# Substitutions in a nanobody against a bacterial transglutaminase-like protein

The starting design is a nanobody (VHH) modelled with all three binding loops against a bacterial transglutaminase-like domain-containing protein. All structures and outcomes are computed predictions, and none has been confirmed by experiment.

Target sequence: MLVRKRHPTAADLGLTAEEARLLRPLSTPWRIQEFLVGLSANFEDQGDTLRSVRGVLRHRRAHCIEAAFTAACALWLHGEPPLLMDLVAKGDSDHVIALFRRNGCWGAISKSNHVWLRWRDPVYRNLRELAMSYFHEYANDDRRKTLRTHSDAVDLRQFDIEDWVTNEDDCWDVGAALDDAPHHRLITPAQTRTLMPRDDMEMRADDLVQYESADRKRARRY

Starting binder sequence: EVQLVESGGGLVQPGRSLTLSCAASGFTIEGYNMGWYRQAPGKQRELVALIFLKRITYADSVKGRFTISRDNAKNSIYLQMNSLRPEDTALYYCAKGPFFGRYTDPEDMEYWGQGTQVTVSS

In silico complex, binder last:
């Protein structure tokens, strides 16, 4: 028998009363998205972290992976599976999103410094469609479109709560598992060789960011 | 300020071993793509070994002879080079790549050390 509670209690997730008070109002994917967009960015001034949900709620800042952990935890608290997807790029930063479903279609909760790599309404029939919705805007400073693969949905229920929810240290083992998950090619090598560069207007649109940083490479990773 | 300082290079006879060290400062190395690259005279800079979390990648020419390792407490990476050959002669660079992800090309690296010379000669 699949022994899954309809959804876990805050105590099942190891959450404190204060953490539960923060997450319990986040009862829809859109409320989770709004909460995460309201957090500060976690830039690399002294090196990146991979904070757990507890670390994010304590510090009120997150990069995309840390935000995805927090989104997955909030989804799970409200009866949805805690699913992540890794978007892998070549010559550019990866991006991690939290997945949800409505009426058989996939949507995404996504924290990003750029306008392009954010929320996706649940209108995608499969994960490839969802991943490809980011394709044309997923680009580097050299005008190159960089998105190459997407992972399977990674179900965080496979990990212990102390690995990603309550961990007082960085969650590197969960990070390694996201990296090790099966990934699927979005375009072929032949297609990669024929991609057109982004034009000047598209590149100028990338300058619209939520968080400013002196290090442009760090700013673009979100 | 990010800095990468290589050490351990030198002149060695074929078949001998060397250990290269790279001490990083200005950031914490765990979670980043960190690697060793080399450039022989007249050649392009090429990957030797890369470490990212649990993933280790070696160039085919060094597999079985070289070992990359990471010590997070010392904020350092190492390259153990065994059974050295004259064709391993090069300037060896430590490189810091992006946080998280799959990066092997030299063009993806964000910061470089100054390099340490390894010369394998009779």
């Amino acid at each position: 028998m699949l022994v899954r509670k309809r959804h876990p209690t805050a105590a099942d997730l190891g959450l404190t009363a204060e953490e539960a008070r923060l997450l319990r109002p986040l009862s829809t994917p859109w409320r989770i998205q709004e909460f995460l967009v309201g957090l500060s960015a976690n830039f690399e001034d002294q090196g990146d972290t991979l904070r757990s949900v507890r670390g994010v709620l304590r510090h009120r800042r997150a990069h995309c992976i840390e935000a995805a952990f927090t989104a997955a935890c909030a989804l799970w608290l409200h009866g949805e599976p805690p699913l992540l997807m890794d978007l892998v790029a070549k010559g550019d930063s990866d991006h991690v999103i939290a997945l949800f479903r409505r009426n058989g279609c996939w949507g995404a909760i996504s924290k990003s410094n750029h306008v392009w790599l954010r929320w996706r309404d649940p209108v995608y029939r499969n994960l490839r469609e969802l991943a490809m919705s980011y394709f044309h805007e997923y680009a580097n400073d050299d005008r190159r479109k960089t998105l190459r693969t997407h992972s399977d949905a990674v179900d965080l229920r496979q990990f212990d709560i102390e690995d990603w929810v309550t961990n007082e240290d960085d969650c590197w083992d969960v990070g390694a598992a996201l990296d090790d998950a099966p990934h699927h090619r979005l375009i072929t090598p032949a297609q990669t060789r024929t991609l057109m560069p982004r034009d000047d207007m598209e590149m100028r649109a990338d300058d619209l960011v939520q968080y400013e940083s002196a290090d442009r490479k760090r700013a673009r990773r979100y | 300020e990010v800095q990468l300082v290589e050490s351990g290079g030198g002149l060695v006879q074929p078949g001998r071993s060397l250990t290269l060290s790279c001490a990083a400062s200005g950031f914490t190395i765990e979670g980043y793509n960190m690697g060793w690259y080399r450039q022989a005279p007249g050649k392009q800079r090429e990957l030797v070994a890369l470490i990212f979390l649990k993933r280790i990648t070696y160039a085919d020419s060094v597999k079985g002879r070289f070992t990359i390792s990471r010590d997070n407490a010392k904020n350092s990476i190492y390259l153990q080079m065994n059974s050295l050959r004259p064709e391993d002669t090069a300037l060896y660079y430590c490189a810091k790549g992006p946080f998280f992800g799959r990066y092997t090309d030299p063009e993806d690296m964000e910061y470089w050390g100054q390099g340490t010379q390894v010369t394998v000669s009779s």

Numbering is sequential along each chain and follows no antibody scheme. The site is largely acidic, spanning several loops, strand residues and a helix that carries target Trp172 to Asp180. In CDR1, binder Glu30 and Tyr32 meet target Trp172 and Asp48, respectively, while CDR2 residues Phe52 to Arg55 lie along the helix. In CDR3, Phe99 rests against target His63 and Trp172, and Phe100 against target Ile65, Gly175 and Leu178. Binder Arg55 and Arg102 form salt bridges with target Asp179, as binder Asp105 does with target Lys90.

## 1. p.Leu53Tyr/p.Phe99Tyr

This candidate is predicted to bind far worse than the start, which remains the baseline. Binder Leu53 originally lies against target Trp172, Gly175 and Ala176, and binder Phe99 also touches that tryptophan. The larger tyrosines may crowd this area, but the candidate cannot be placed reliably, and neither substitution can be blamed alone.

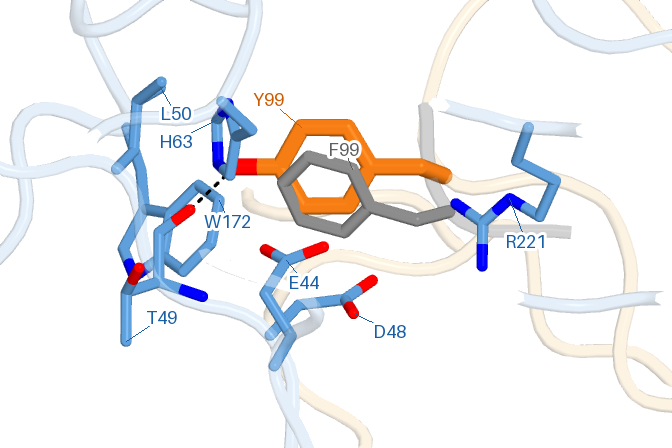
The p.Phe99Tyr site, with the old side chain gray, the new one orange, and target residues including Asp48, His63 and Trp172 blue. Only one of the repeated predictions is pictured each time, with dashes for its possible hydrogen bonds; the discussion ignores those that don't recur across predictions.

## 2. p.Lys54Arg

This substitution is predicted to improve binding and enters the baseline. Both side chains rest on target Ala176, but the salt bridge moves from target Asp173 to Asp180. Binder Leu53 loses target Trp172, and binder Phe99 loses target His63. Arginine's reach may suit the acidic helix, at least in this background.

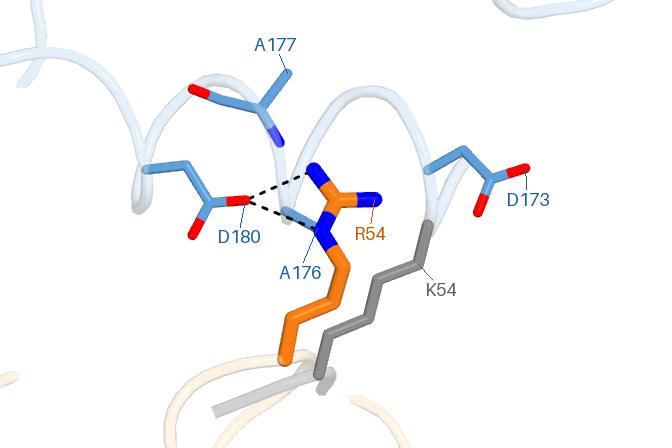
The p.Lys54Arg site beside target Asp173, Ala176 and Asp180.

## 3. p.Glu110Gln

Predicted binding is essentially unchanged, so the baseline stands. Glu110 in CDR3 only grazes target Lys217, and glutamine makes no lasting contact, suggesting that this charge matters little.

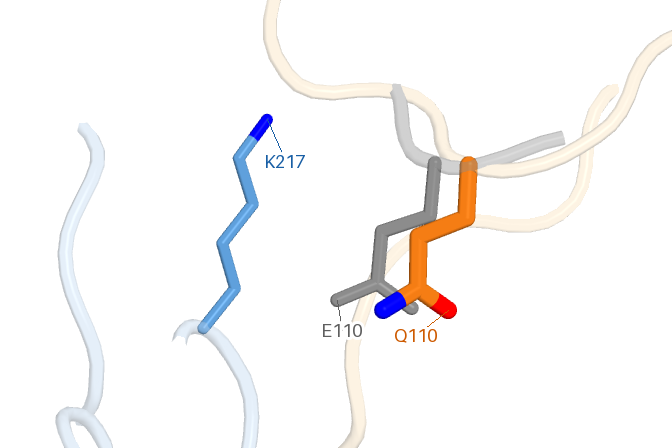
The p.Glu110Gln site near target Lys217.

## 4. p.Pro98Asp

Aspartate here is predicted to impair binding and is dropped. It forms a salt bridge with target Arg221, which proline only brushes. However, binder Tyr32 and Tyr103 lose hydrogen bonds to the backbones of target Asp48 and Asp92, respectively. Proline may hold CDR3 in a shape worth more than the added charge pair.

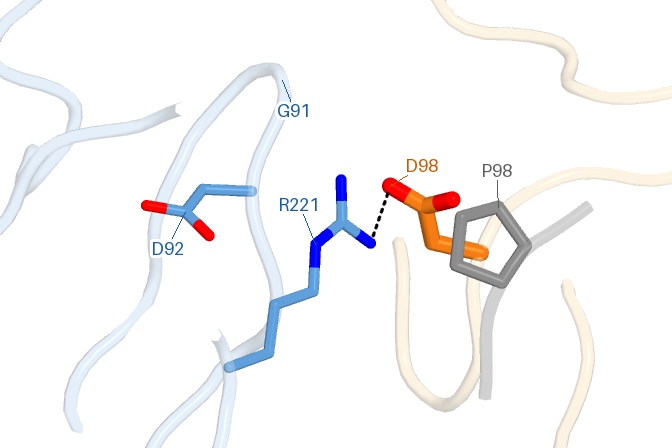
The p.Pro98Asp site with target Gly91, Asp92 and Arg221.

## 5. p.Glu30Ile

The candidate is predicted to bind about as well as the baseline and is not adopted. Isoleucine keeps glutamate's packing against target Trp172 but gives up its hydrogen bond, which appears dispensable here.

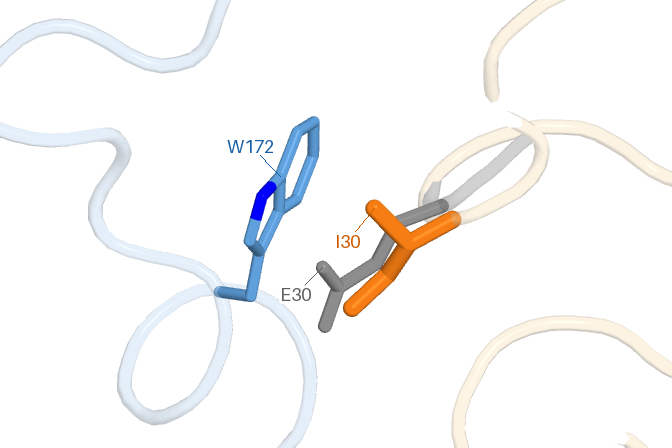
The p.Glu30Ile site against target Trp172.

## 6. p.Phe100Leu

With leucine, the nanobody is predicted to bind worse, so phenylalanine stays. The CDR3 ring spans target Ile65, Asp94 and Gly175, whereas leucine reaches only Ile65. The smaller side chain probably leaves this space underfilled.

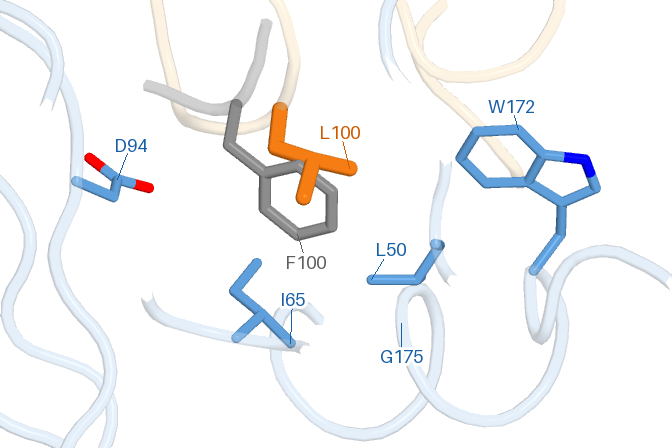
The p.Phe100Leu site among target Ile65, Asp94 and Gly175.

## 7. p.Asn33Ser

This CDR1 substitution is predicted to improve binding and is carried forward. Neither residue touches the target consistently, so the effect is presumably indirect, perhaps letting CDR3 settle differently. Binder Pro98 now meets target Asp92, the binder's Phe99 backbone hydrogen-bonds to target Ser93, and binder Phe100 reaches target Leu50. Meanwhile, binder Tyr103 lets go of target Gly91 and Asp92.

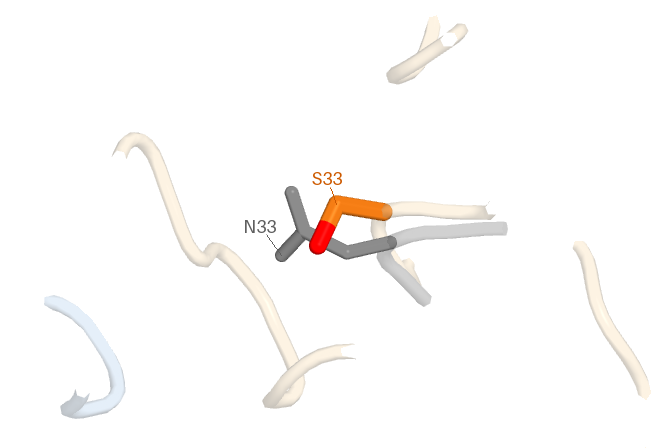
The p.Asn33Ser site, with no target residue near enough to draw.

## 8. p.Gly26Glu/p.Tyr103Leu

Together these leave predicted binding about level, and neither is kept. Binder position 26 stays at the fringe, near target Asp45. In CDR3, Leu103 trades tyrosine's contacts with target Ala89, Lys90 and Arg148 for Gly91. Binder Arg102 also loses salt bridges to target Asp86 and Asp94, so the contacts do not readily explain the even result.

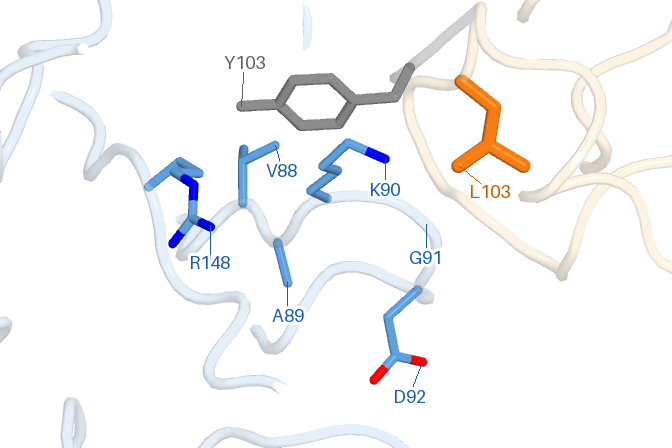
The p.Tyr103Leu site with target Ala89, Lys90, Gly91 and Arg148.

## 9. p.Phe100Tyr

The added hydroxyl is predicted to impair binding severely, and the baseline holds. Tyrosine keeps most of the ring's contacts and adds hydrogen bonds to the backbones of target Gly175 and Asp179. Elsewhere, binder Glu30 loses its hydrogen bond to target Trp172, and binder Arg102 its salt bridge to target Asp86. Fitting a polar group into this snug space may cost more than the new bonds return.

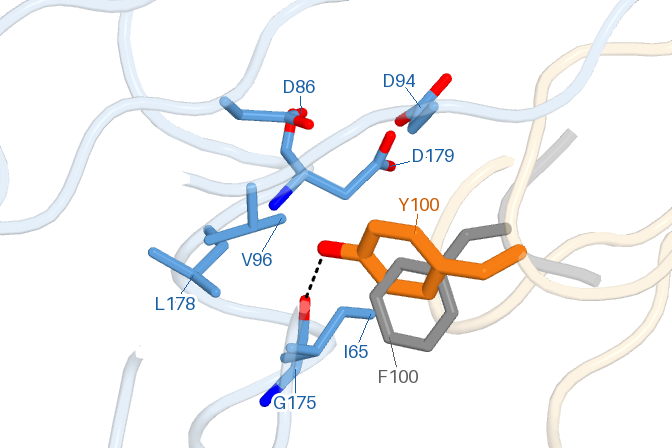
The p.Phe100Tyr site among target Ile65, Asp94, Gly175 and Asp179.

## 10. p.Phe99Val

This candidate is predicted to bind much worse and is set aside. Binder Phe99 lies against target Asp48 and Trp172, a span that short, branched valine probably cannot cover. No dependable placement emerges to check that inference.

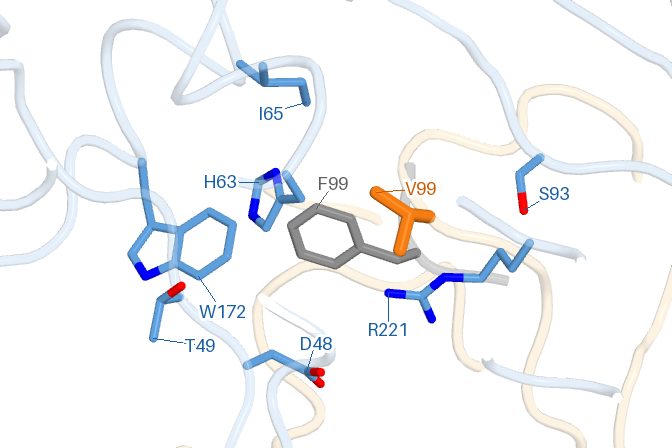
The p.Phe99Val site with target Asp48, His63, Ser93 and Trp172.

## 11. p.Thr28Ile

No appreciable change in binding is predicted, and threonine stays. This CDR1 position keeps its backbone-to-backbone hydrogen bond with target Gln46, while packing replaces threonine's additional hydrogen bond to that residue.

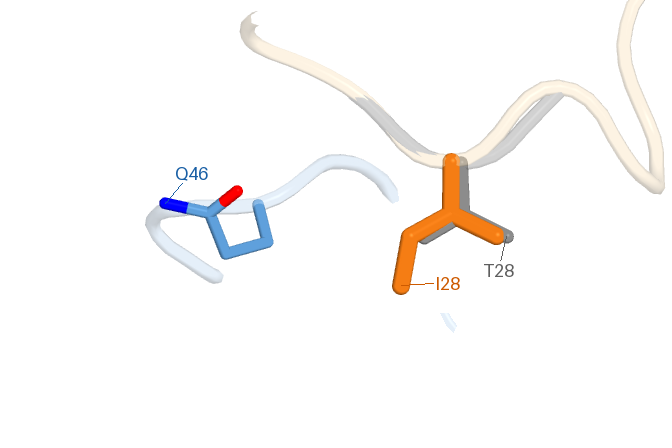
The p.Thr28Ile site beside target Gln46.

## 12. p.Thr28Lys/p.Tyr103Asp

The pair is predicted to improve binding, and both join the baseline. Binder Lys28 retains only the backbone bond to target Gln46. Binder Asp103 gives up target Ala89 and Arg148, sits against Lys90 and Gly91, and hydrogen-bonds to that glycine's backbone. Binder Phe100 also exchanges target Leu50 for Leu178. Each new charge may suit its surroundings, lysine near an acidic loop and aspartate near target Lys90, but their contributions cannot be separated.

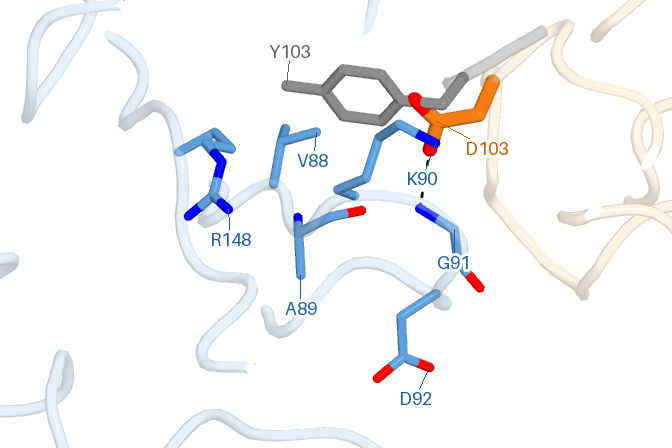
The p.Tyr103Asp site with target Ala89, Lys90, Gly91 and Arg148.

## 13. p.Phe52Lys/p.Asp103Ser

This combination is predicted to bind far worse and is discarded. In CDR2, Phe52 rests on target Asp179, which lysine scarcely reaches, and in CDR3 serine loses the hold on target Lys90 and Gly91. Salt bridges from binder Arg54 to target Asp173 and from binder Arg55 to target Asp179 also disappear. Either substitution, or both, could be responsible.

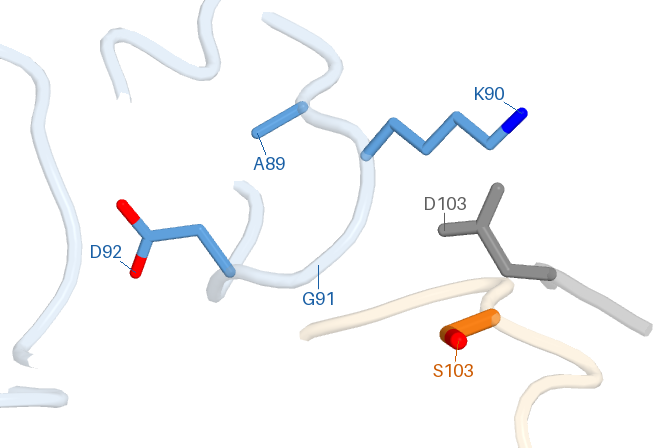
The p.Asp103Ser site beside target Lys90 and Gly91.

## 14. p.Phe99Tyr

Alone, this substitution is predicted to leave binding much the same, and it is not retained. Tyrosine preserves the ring's packing and adds hydrogen bonds to target His63 and the target's Thr49 backbone. This tolerance implicates p.Leu53Tyr, or the pairing, in candidate 1, although the baseline has since changed.

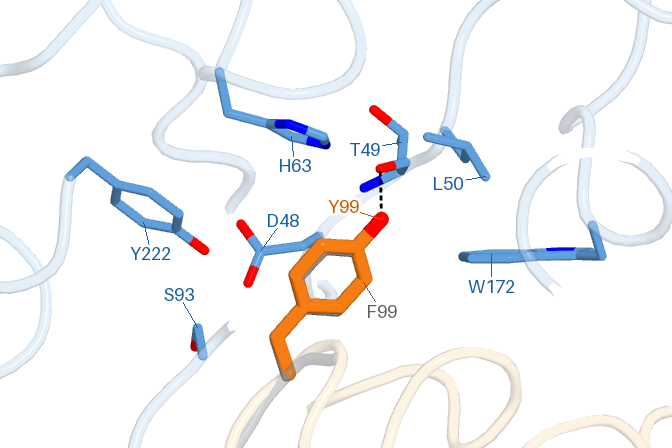
The p.Phe99Tyr site among target Asp48, Thr49, His63 and Trp172.

## 15. p.Arg54Lys

Restoring lysine makes little difference to predicted binding, so arginine remains. In this baseline, binder Arg54 bridges both target Asp173 and Asp180, while lysine bridges only Asp173. Arginine's advantage in candidate 2 therefore seems to depend on context.

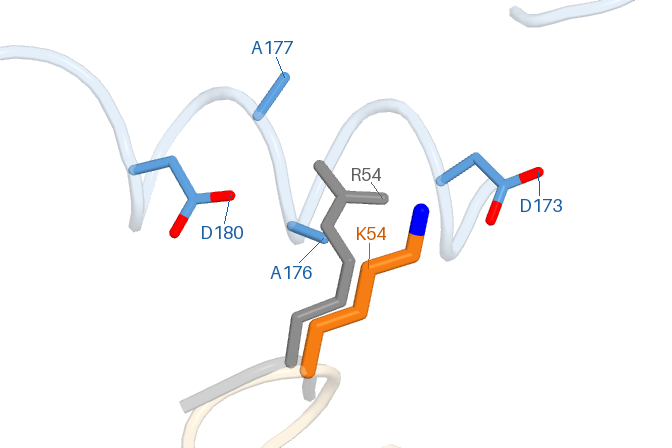
The p.Arg54Lys site beside target Asp173, Ala176 and Asp180.

## 16. p.Phe52Arg

Arginine here is predicted to impair binding greatly and is rejected. It replaces ring packing on target Asp179 with salt bridges to target Asp94 and Asp179. Yet CDR1 loses hydrogen bonds to target Gln46 and Asp48, and binder Pro98 leaves target Asp92. The new charge pairs may pull the nanobody out of its wider fit.

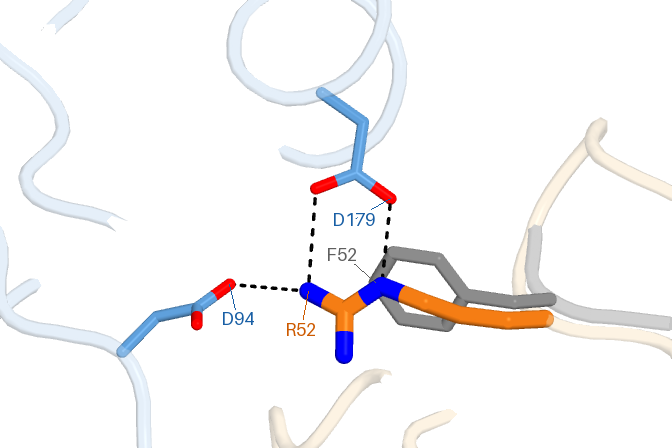
The p.Phe52Arg site with target Asp94 and Asp179.

## 17. p.Phe100Val

The valine candidate is predicted to bind far worse, leaving the baseline intact. Valine touches target Ile65 and Trp172 but loses Gly175, Leu178 and Asp94, including the backbone hydrogen bond to that aspartate. Together with leucine and tyrosine, it suggests that this space needs a large, wholly nonpolar side chain.

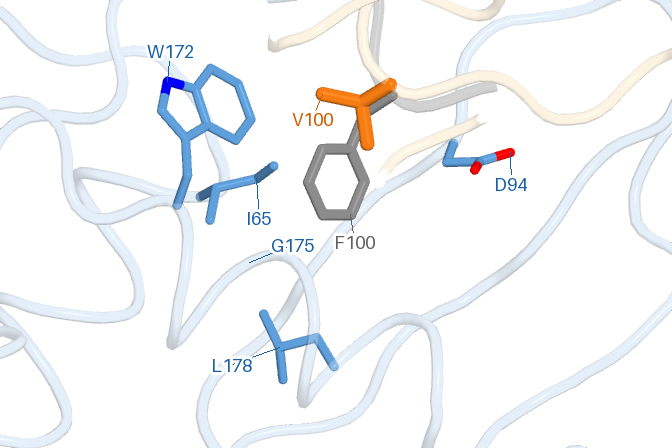
The p.Phe100Val site among target Ile65, Asp94, Trp172, Gly175 and Leu178.

## The final design

The best design is candidate 12, which carries p.Thr28Lys/p.Asn33Ser/p.Lys54Arg/p.Tyr103Asp. It is predicted to bind far better than the start, and its interface is modelled with confidence.

Final binder sequence: EVQLVESGGGLVQPGRSLTLSCAASGFKIEGYSMGWYRQAPGKQRELVALIFLRRITYADSVKGRFTISRDNAKNSIYLQMNSLRPEDTALYYCAKGPFFGRDTDPEDMEYWGQGTQVTVSS

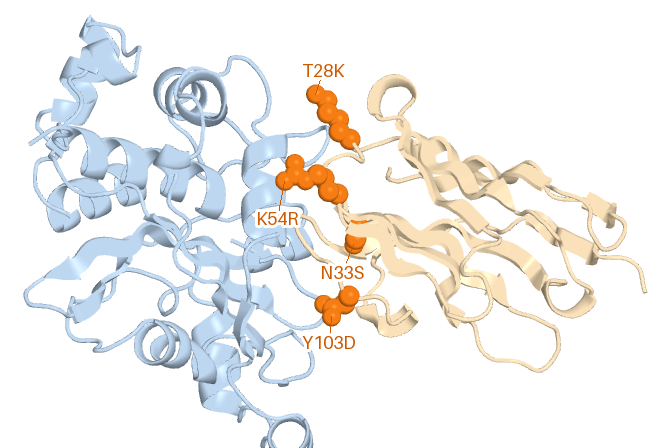
The whole final complex, with the target pale blue, the binder pale orange and side chains that differ from the start as orange spheres.

## What this target wants from a binder

The predictions favor an aromatic core surrounded by complementary charges. Binder position 100 prefers phenylalanine to every alternative tried, position 99 accepts phenylalanine or tyrosine, and position 52 favors phenylalanine over arginine. Pro98 and a small Ser33 appear to support the fit of CDR3.

Around this core, either arginine or lysine at binder position 54 pairs with the acidic helix. Binder Arg55 and Arg102 engage target aspartates, though neither is varied here, and binder Asp103, Asp105 and Asp108 gather around target Lys90. Binder position 28 bonds through its backbone and tolerates different side chains, while positions 30 and 110 each accept the substitution tried.

The predictions argue against shrinking the ring at 99 or 100, adding a hydroxyl at 100 and, less certainly, enlarging Leu53. They also disfavor aspartate at 98 and arginine at 52, where new salt bridges come with the loss of established contacts elsewhere.